# A helical minibinder against a DUF2760 domain

The target is a protein from Planctomycetota that contains DUF2760, a domain of unknown function. The sequence used here may be just one domain of that protein.

Target sequence: MRLLLAVRCFFGVLFNGAFAERVQLLSSPAAEEQPPQRAPAAETAPPPAPPAPKRSDAISLLATLQREARFVDIVSEPLDGYSDAQVGAATREVLTDCGKVIRRMFALKPLVDSPEGESLEVPADYSSGRYRLTGNVSKPLPASGALLHAGWEATRCDLPAWTGGEEAALVIAPAEIEIA

Starting binder, 64 residues: LHNTVYSILQFNYPKIQRRLRRRAAAGDGDAEEDNARDRRNLAEIDAAMAQLIRQYEEEERRRQ

Predicted starting complex, target first:
Amino acid sequence: MRLLLAVRCFFGVLFNGAFAERVQLLSSPAAEEQPPQRAPAAETAPPPAPPAPKRSDAISLLATLQREARFVDIVSEPLDGYSDAQVGAATREVLTDCGKVIRRMFALKPLVDSPEGESLEVPADYSSGRYRLTGNVSKPLPASGALLHAGWEATRCDLPAWTGGEEAALVIAPAEIEIA
Amino acid sequence: LHNTVYSILQFNYPKIQRRLRRRAAAGDGDAEEDNARDRRNLAEIDAAMAQLIRQYEEEERRRQ
């Protein structure tokens, strides 16, 4: 187990059996037997459906990538007229800054915590939403296969709140005009 | 110069300079490889901007 995974905080351990039993006095609405705060509290406390967001998270992500890294500018620029060195010089820092934004917002981790190339057993009831199998896929499962790509999973989804007006909700970046 | 790549290079340059200054102020003893990489990146940006300016000036001469 890697040191950084010690942060799994073994709070996950705390979430295992101990929660379900002792405090099922107070529990998740529609979850397990949380502490007794559950069934009645969930039913008496639930707010109405949350209000719709004012701006799509997709637009918020693009706006942040553009503001901090010029991502939309570089992706939208035709590159035919530039040398590889010019593209490399511009793109290196753009990608670095995009990485910072993505890590801040999503705290990505590998979906599979194993080295690529490692042999793993695939159970017959695998989740096709989490794993994609290739190669000799007609072979009966469970079967062993080599991990080709560990995948990515977000452990956070923190995007900035939209505080602008509806008329600007689709604006990735404002036009900039200098007055003489 | 109305060139998107040049504008991005101009946007990147001071960010890298600030990063170098911050590491010097923090006294980070393990920063030498990061500093060397950032200095190479600044040199690459300088070269790319200079080349883009020459290309622009050459194109302007051909239009005249």

The site is largely helical. It runs from the target's Arg70 and Ile74, through a loop bearing Tyr82, to a helix that presents Gln86, Ala89, Ala90, Arg92 and Glu93. Two binder helices lie against it.

All structures here are computed, as is every judgment that an edit strengthens, weakens or preserves binding, and nothing has been measured. Each mutant is compared with the parent sequence, meaning the best design up to that point.

## Around the target's Tyr82 and Ala90

The first mutant is Asn3Val. Binder Asn3, just ahead of the first helix, rests on the target's Tyr82 and hydrogen-bonds to it. Predicted affinity decreases, and the edit is dropped. Val3 lies against the target's Val7 instead, while binder His2 takes up contact with Tyr82. The likely cost is the hydrogen bond, which a valine side chain cannot make.

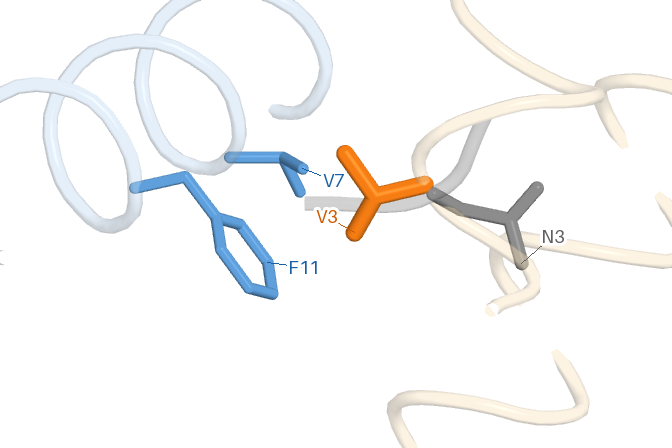
Asn3Val near target Val7 and Phe11, with the old binder laid onto the new pose (in close-ups the old side chain is gray, the new one orange and target residues blue). The close-ups each come from a single predicted structure, whose polar contacts are dashed; a bond that most other predictions lack is treated as absent in the text.

Val5Leu and Asn41Gln lengthen a side chain on each binder helix. Val5 touches the target's Tyr82, and Asn41 hydrogen-bonds to its Arg92. This mutant comes out ahead in the prediction and becomes the parent sequence. Leu5 reaches Gln86 and Ala90 as well as Tyr82, while Gln41 lies along Arg92 and hydrogen-bonds to Glu93. Extra reach plausibly helps, though either edit could be responsible.

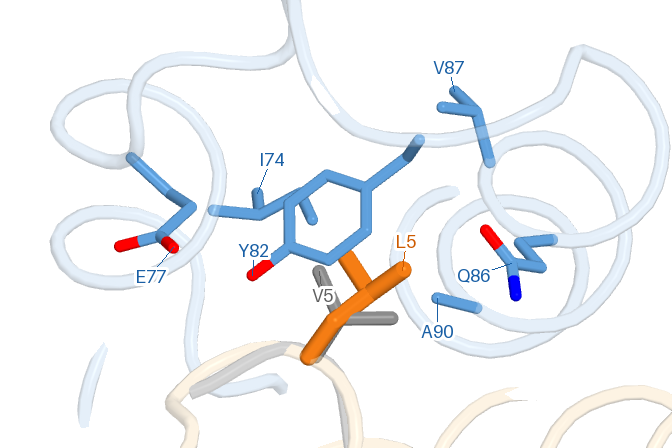
Val5Leu among target Ile74, Glu77, Tyr82, Gln86, Val87 and Ala90.

The next mutant combines Leu5Ala, Phe11Glu, Arg19Tyr and Gln51Asn. In the parent sequence, Leu5 sits by the target's Tyr82, Gln86 and Ala90, and Phe11 covers Glu68, Ala69 and Arg70. Arg19 forms a salt bridge with Glu93 near the like-charged Lys100, and Gln51 hydrogen-bonds to Gln86. The mutant is a far poorer predicted binder and is discarded. No reliable pose emerges. Stripping nonpolar surface from positions 5 and 11 is a reasonable suspect, but the four edits cannot be separated.

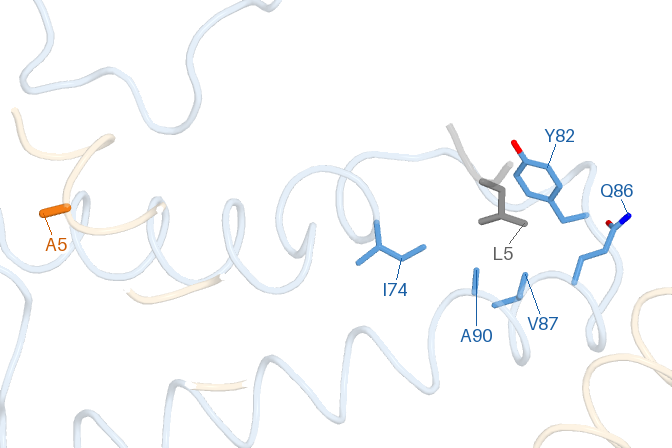
Leu5Ala, laid onto the earlier design's pose, near target Ile74, Tyr82, Gln86, Val87 and Ala90.

Asn12Phe is paired with Leu52Arg. Binder Asn12 hydrogen-bonds to the backbone of the target's Ala90 and touches Glu93, while Leu52 leans on Tyr82 and Gln86. The pair is far inferior by the score, and the parent sequence stands. The placement of the binder becomes uncertain. A phenyl ring may be too bulky so close to the target's helix, or arginine may be a poor substitute for leucine's nonpolar contact.

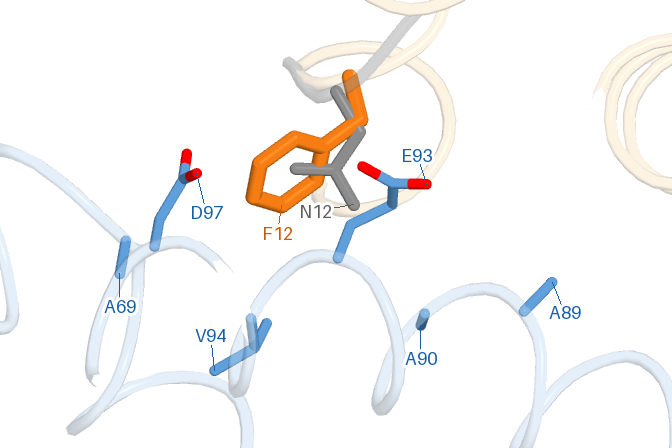
Asn12Phe with target Ala69, Ala89, Ala90, Glu93, Val94 and Asp97.

His2Asn, Asn3Ser, Leu9Met and Gln51Ser come together. Binder His2 has no lasting contact with the target, Asn3 hydrogen-bonds to Tyr82, Leu9 covers Ala89 and Ala90, and Gln51 touches and hydrogen-bonds to Gln86. Predicted affinity increases, and all four edits are carried forward. The serines preserve those hydrogen bonds, Met9 covers the same alanines, and Asn2 stays free. Binder Leu5 leaves Gln86 but gains Ile74, Glu77 and a backbone hydrogen bond with Tyr82. The first helix may therefore be seated better, although no single edit can be credited.

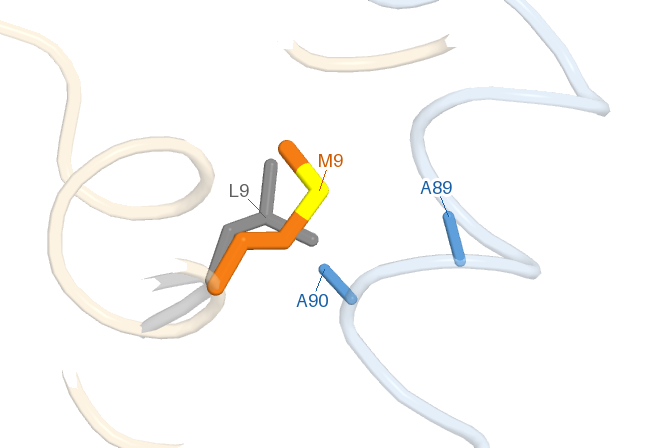
Leu9Met beside target Ala89 and Ala90.

## The Ile74 and Arg70 side of the site

Leu5Lys and Ile8Met alter neighboring turns of the first helix. Binder Leu5 now nestles among the target's Ile74, Glu77, Tyr82, Val87 and Ala90, and Ile8 meets Arg70, Asp73 and Ile74. The mutant falls far behind in the prediction and is not kept. It has no dependable pose. Lysine would bring a charge into a mostly nonpolar hollow, which is probably costly, though the methionine may contribute too.

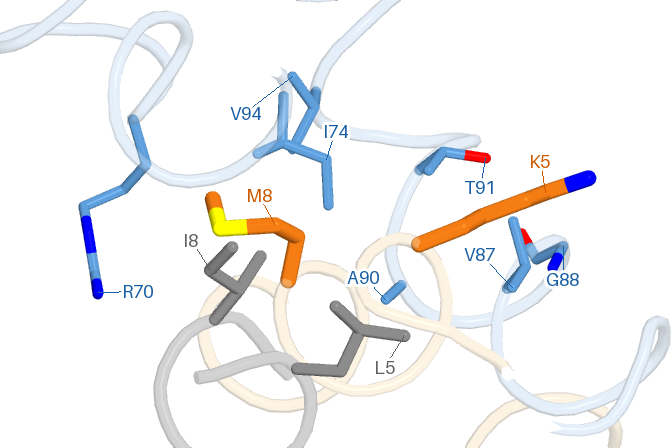
Leu5Lys and Ile8Met, laid onto the earlier design's pose, near target Arg70, Ile74, Val87, Ala90 and Val94.

Phe11Trp enlarges a binder ring that, in the current parent sequence, touches only the target's Arg70. The result is a better predicted binder, which becomes the new parent sequence. Trp11 spreads across Glu68, Ala69 and Arg70. Its broader face seems to outweigh the loss of hydrogen bonds from binder Leu5 to Tyr82 and from binder Lys15 to the Glu68 backbone.

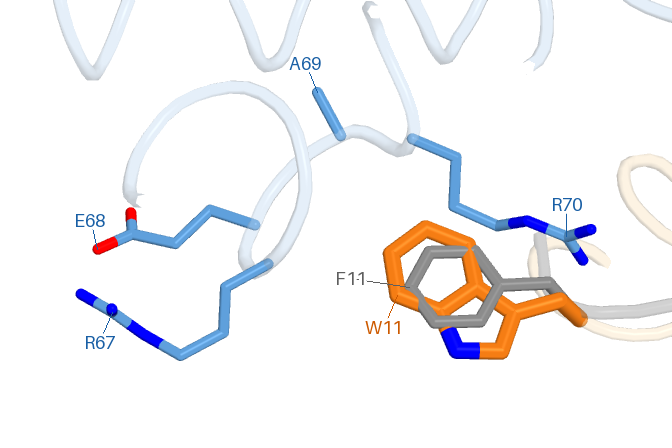
Phe11Trp against target Arg67, Glu68, Ala69 and Arg70.

## Polar contacts with Arg70, Arg92 and Gln86

Ser7Asp and Glu44Asp each place an aspartate near a target arginine. Binder Ser7 hydrogen-bonds to Arg70 through backbone and side chain, and Glu44 forms a salt bridge with Arg92. Predicted affinity is about unchanged, so the parent sequence stays. Asp7 makes a salt bridge with Arg70, whereas the shorter Asp44 loses Arg92 and only grazes Ala89. The effects might cancel, or both might be small.

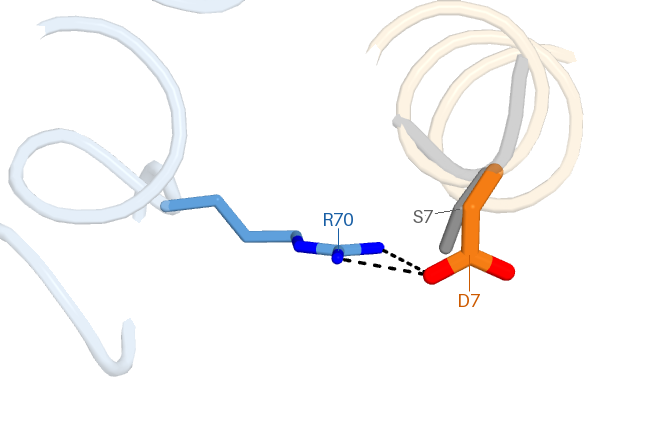
Ser7Asp next to target Arg70.

Gln41Val and Ser51Tyr both fall on the binder's second helix. Gln41 lies along the target's Arg92 and hydrogen-bonds to Glu93, and Ser51 hydrogen-bonds to Gln86. By the score this mutant is greatly inferior, and it is set aside. The prediction finds no convincing arrangement for the complex. Valine lacks a polar tip and suits helices less well, while tyrosine may crowd Gln86, so either could be at fault.

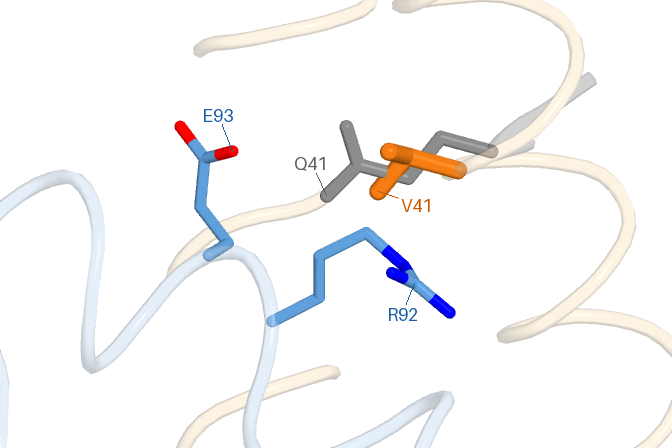
Gln41Val, laid onto the earlier design's pose, near target Arg92 and Glu93.

Ser7Asp is then made alone, replacing the serine that hydrogen-bonds to the target's Arg70. It comes out level in the prediction and is not adopted. The salt bridge forms again, and binder Trp11 slips off Glu68. An ion pair open to water may be worth no more than the hydrogen bonds it replaces. By comparison, Glu44Asp appears to have cost little in the earlier pair.

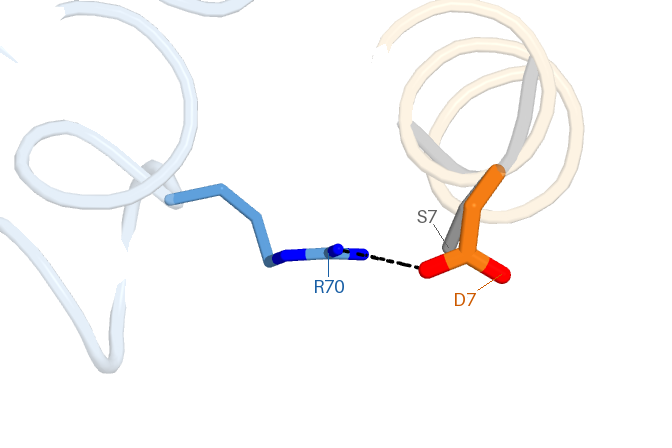
Ser7Asp as a single edit, with target Arg70.

Glu44Leu is combined with Ala48Ser. Binder Glu44 pairs with the target's Arg92, and Ala48 sits against Gln86. This is a poorer predicted binder, and neither edit is retained. Leu44 only brushes Ala89, while Ser48 stays on Gln86 and adds a hydrogen bond to the Ala85 backbone. Binder Gln41 trades its hydrogen bond with Glu93 for bonds to Arg92 and the Ala89 backbone. Since Asp44 also gives up the salt bridge, that loss alone is an unlikely explanation, and the contacts leave the cause unresolved.

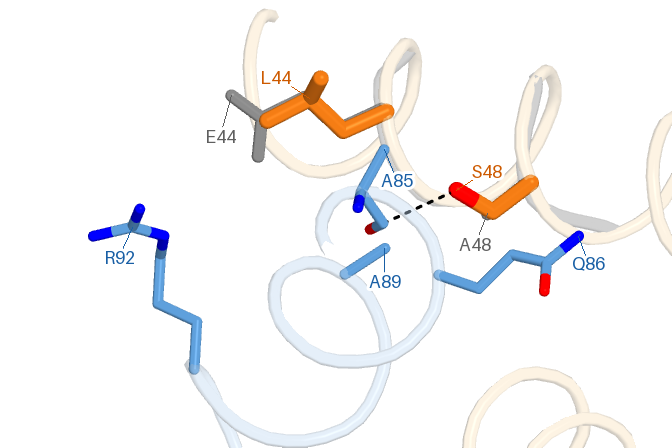
Ala48Ser and Glu44Leu near target Ala85, Gln86, Ala89 and Arg92.

## The alanine patch and the margins of the interface

Met9Glu changes only the binder residue covering the target's Ala89 and Ala90. Predicted affinity decreases sharply, and methionine stays. The mutant cannot be placed with confidence. The alanines' methyl groups offer a carboxylate nothing in return for the water it would shed, and the nearby target Glu93 may repel it.

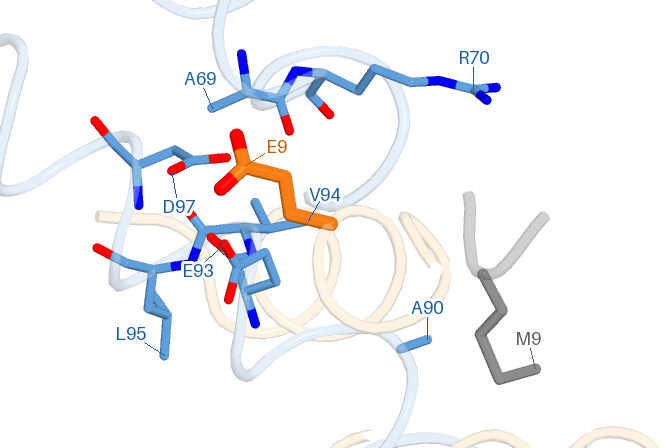
Met9Glu, laid onto the earlier design's pose, near target Ala90, Glu93, Val94 and Asp97.

Gln55Glu concerns a binder residue that hydrogen-bonds to the target's Gln86 and to the backbone of Gly81. The mutant is neither superior nor inferior by the score, and the parent sequence is kept. Glu55 holds Gln86 but releases Gly81, suggesting that the backbone bond matters little.

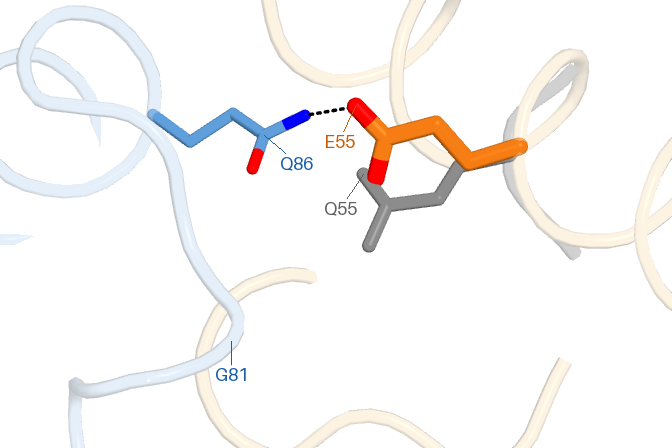
Gln55Glu with target Gly81 and Gln86.

Asp30Gly lies in the loop between the binder's helices, where Asp30 makes no persistent contact with the target. Predicted affinity holds steady, and the edit is not taken up. Gly30 is equally detached, and this turn presumably tolerates the added flexibility.

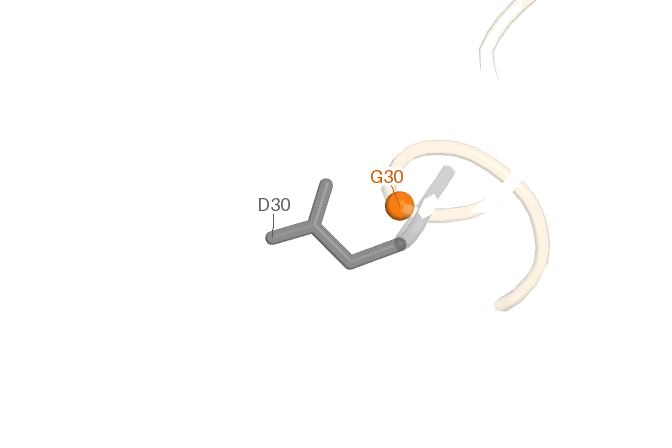
Asp30Gly, with no target residue close enough to be drawn.

Met9Gln puts a neutral amide in place of the binder side chain lying over the target's Ala89 and Ala90. It comes out far behind in the prediction and is rejected. Again there is no trustworthy pose. Glutamine is uncharged and close to methionine in size, so polarity itself appears to be the problem at this position.

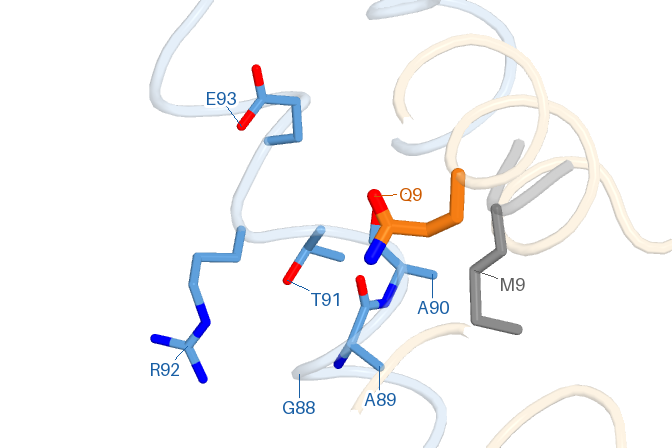
Met9Gln, laid onto the earlier design's pose, near target Ala89, Ala90, Arg92 and Glu93.

Another mutant carries Met9Ile, Asn12Leu, Ile16Lys and Leu52Val. Binder Met9 covers the target's alanine patch, Asn12 and Ile16 both touch Glu93, and Leu52 meets Tyr82 and Gln86. It is a much poorer predicted binder, leaving the parent sequence in place. Its binding mode is undefined. Isoleucine and valine branch close to the backbone and may fit less well than the side chains they replace, but the other two edits could equally be the cause.

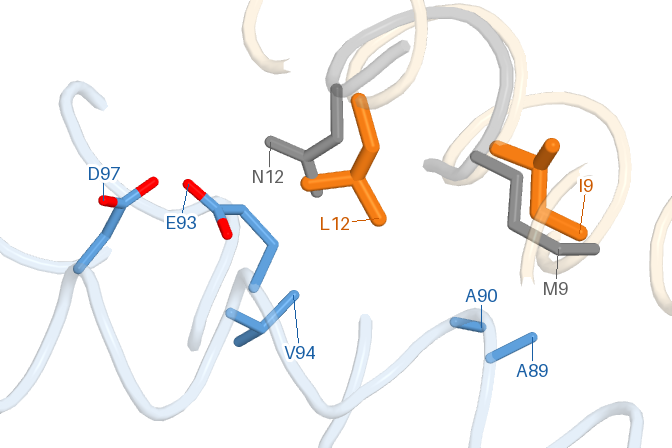
Asn12Leu and Met9Ile, laid onto the earlier design's pose, near target Ala89, Ala90, Glu93, Val94 and Asp97.

Ser7Asp is also joined to Glu32Ala. Binder Ser7 hydrogen-bonds to the target's Arg70, whereas Glu32, on the second helix, has no regular target partner. The prediction puts this mutant on a par with the parent sequence, which remains. Asp7 pairs with Arg70 as before, and Ala32 stays clear of the target, which probably explains why it makes no difference.

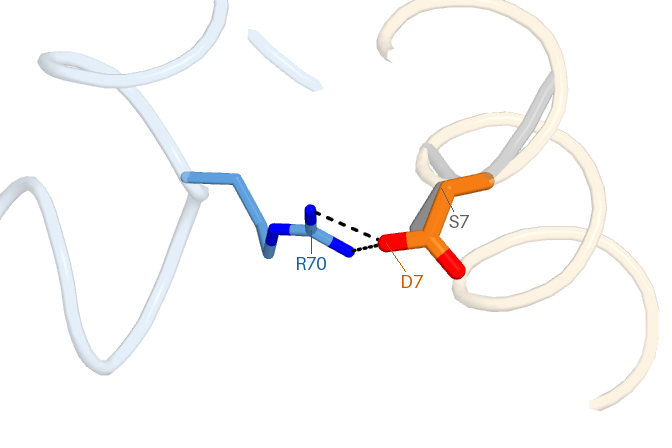
Ser7Asp beside target Arg70, in the mutant that also carries Glu32Ala.

Ser7Asp with Gln55Glu adds negative charge at both binder positions. Ser7 hydrogen-bonds to the target's Arg70, and Gln55 to Gly81 and Gln86. Predicted affinity is essentially the same, and the edits are left out. Asp7 bridges to Arg70, Glu55 keeps only Gln86, and binder Trp11 loses Glu68. Each edit is neutral alone, and they do not appear to reinforce each other.

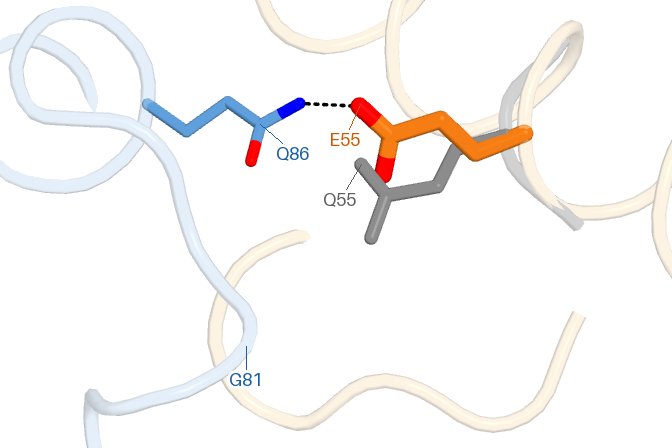
Gln55Glu near target Gly81 and Gln86, in the mutant that also carries Ser7Asp.

## The interface as a whole

The best design carries His2Asn, Asn3Ser, Val5Leu, Leu9Met, Phe11Trp, Asn41Gln and Gln51Ser. It comes out far ahead of the starting binder in the prediction, and its interface is modelled with confidence.

Final sequence: LNSTLYSIMQWNYPKIQRRLRRRAAAGDGDAEEDNARDRRQLAEIDAAMASLIRQYEEEERRRQ

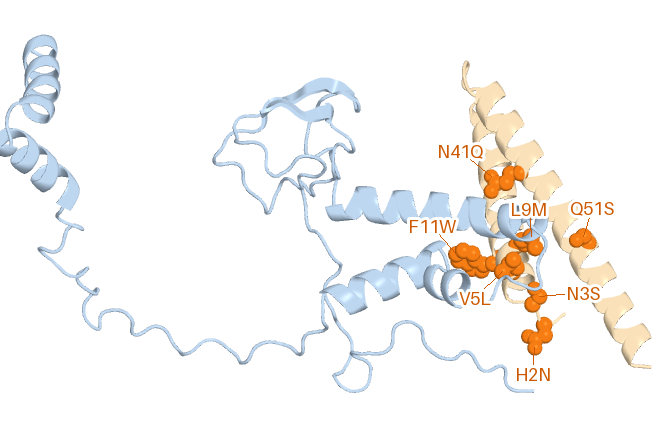
The whole final complex, with the target pale blue, the binder pale orange and the side chains that differ from the start as orange spheres.

The predictions favor a nonpolar stripe along the binder's first helix. Leu5 fills the hollow formed by the target's Ile74, Tyr82, Val87 and Ala90, with Ile8 alongside. Position 9 needs a nonpolar side chain, methionine or leucine, over Ala89 and Ala90, and tryptophan is preferred to phenylalanine at position 11, across Glu68 to Arg70. The evidence is cleanest for positions 9 and 11, where edits were made singly.

Around that stripe, the predictions favor modest polar side chains: serine or asparagine at binder position 3 for Tyr82, Gln41 for Arg92 and Glu93, and Ser51 for Gln86. Asn12 and Leu52 are best retained, although they were only replaced in combinations. Added negative charge at positions 7 and 55 brings no predicted gain, and positions 30 and 32 tolerate the changes tried. The clearest things to avoid are a polar or charged residue at position 9 and valine at position 3. With less certainty, the predictions also argue against shrinking or charging Leu5 and against aromatic bulk at positions 12 and 51.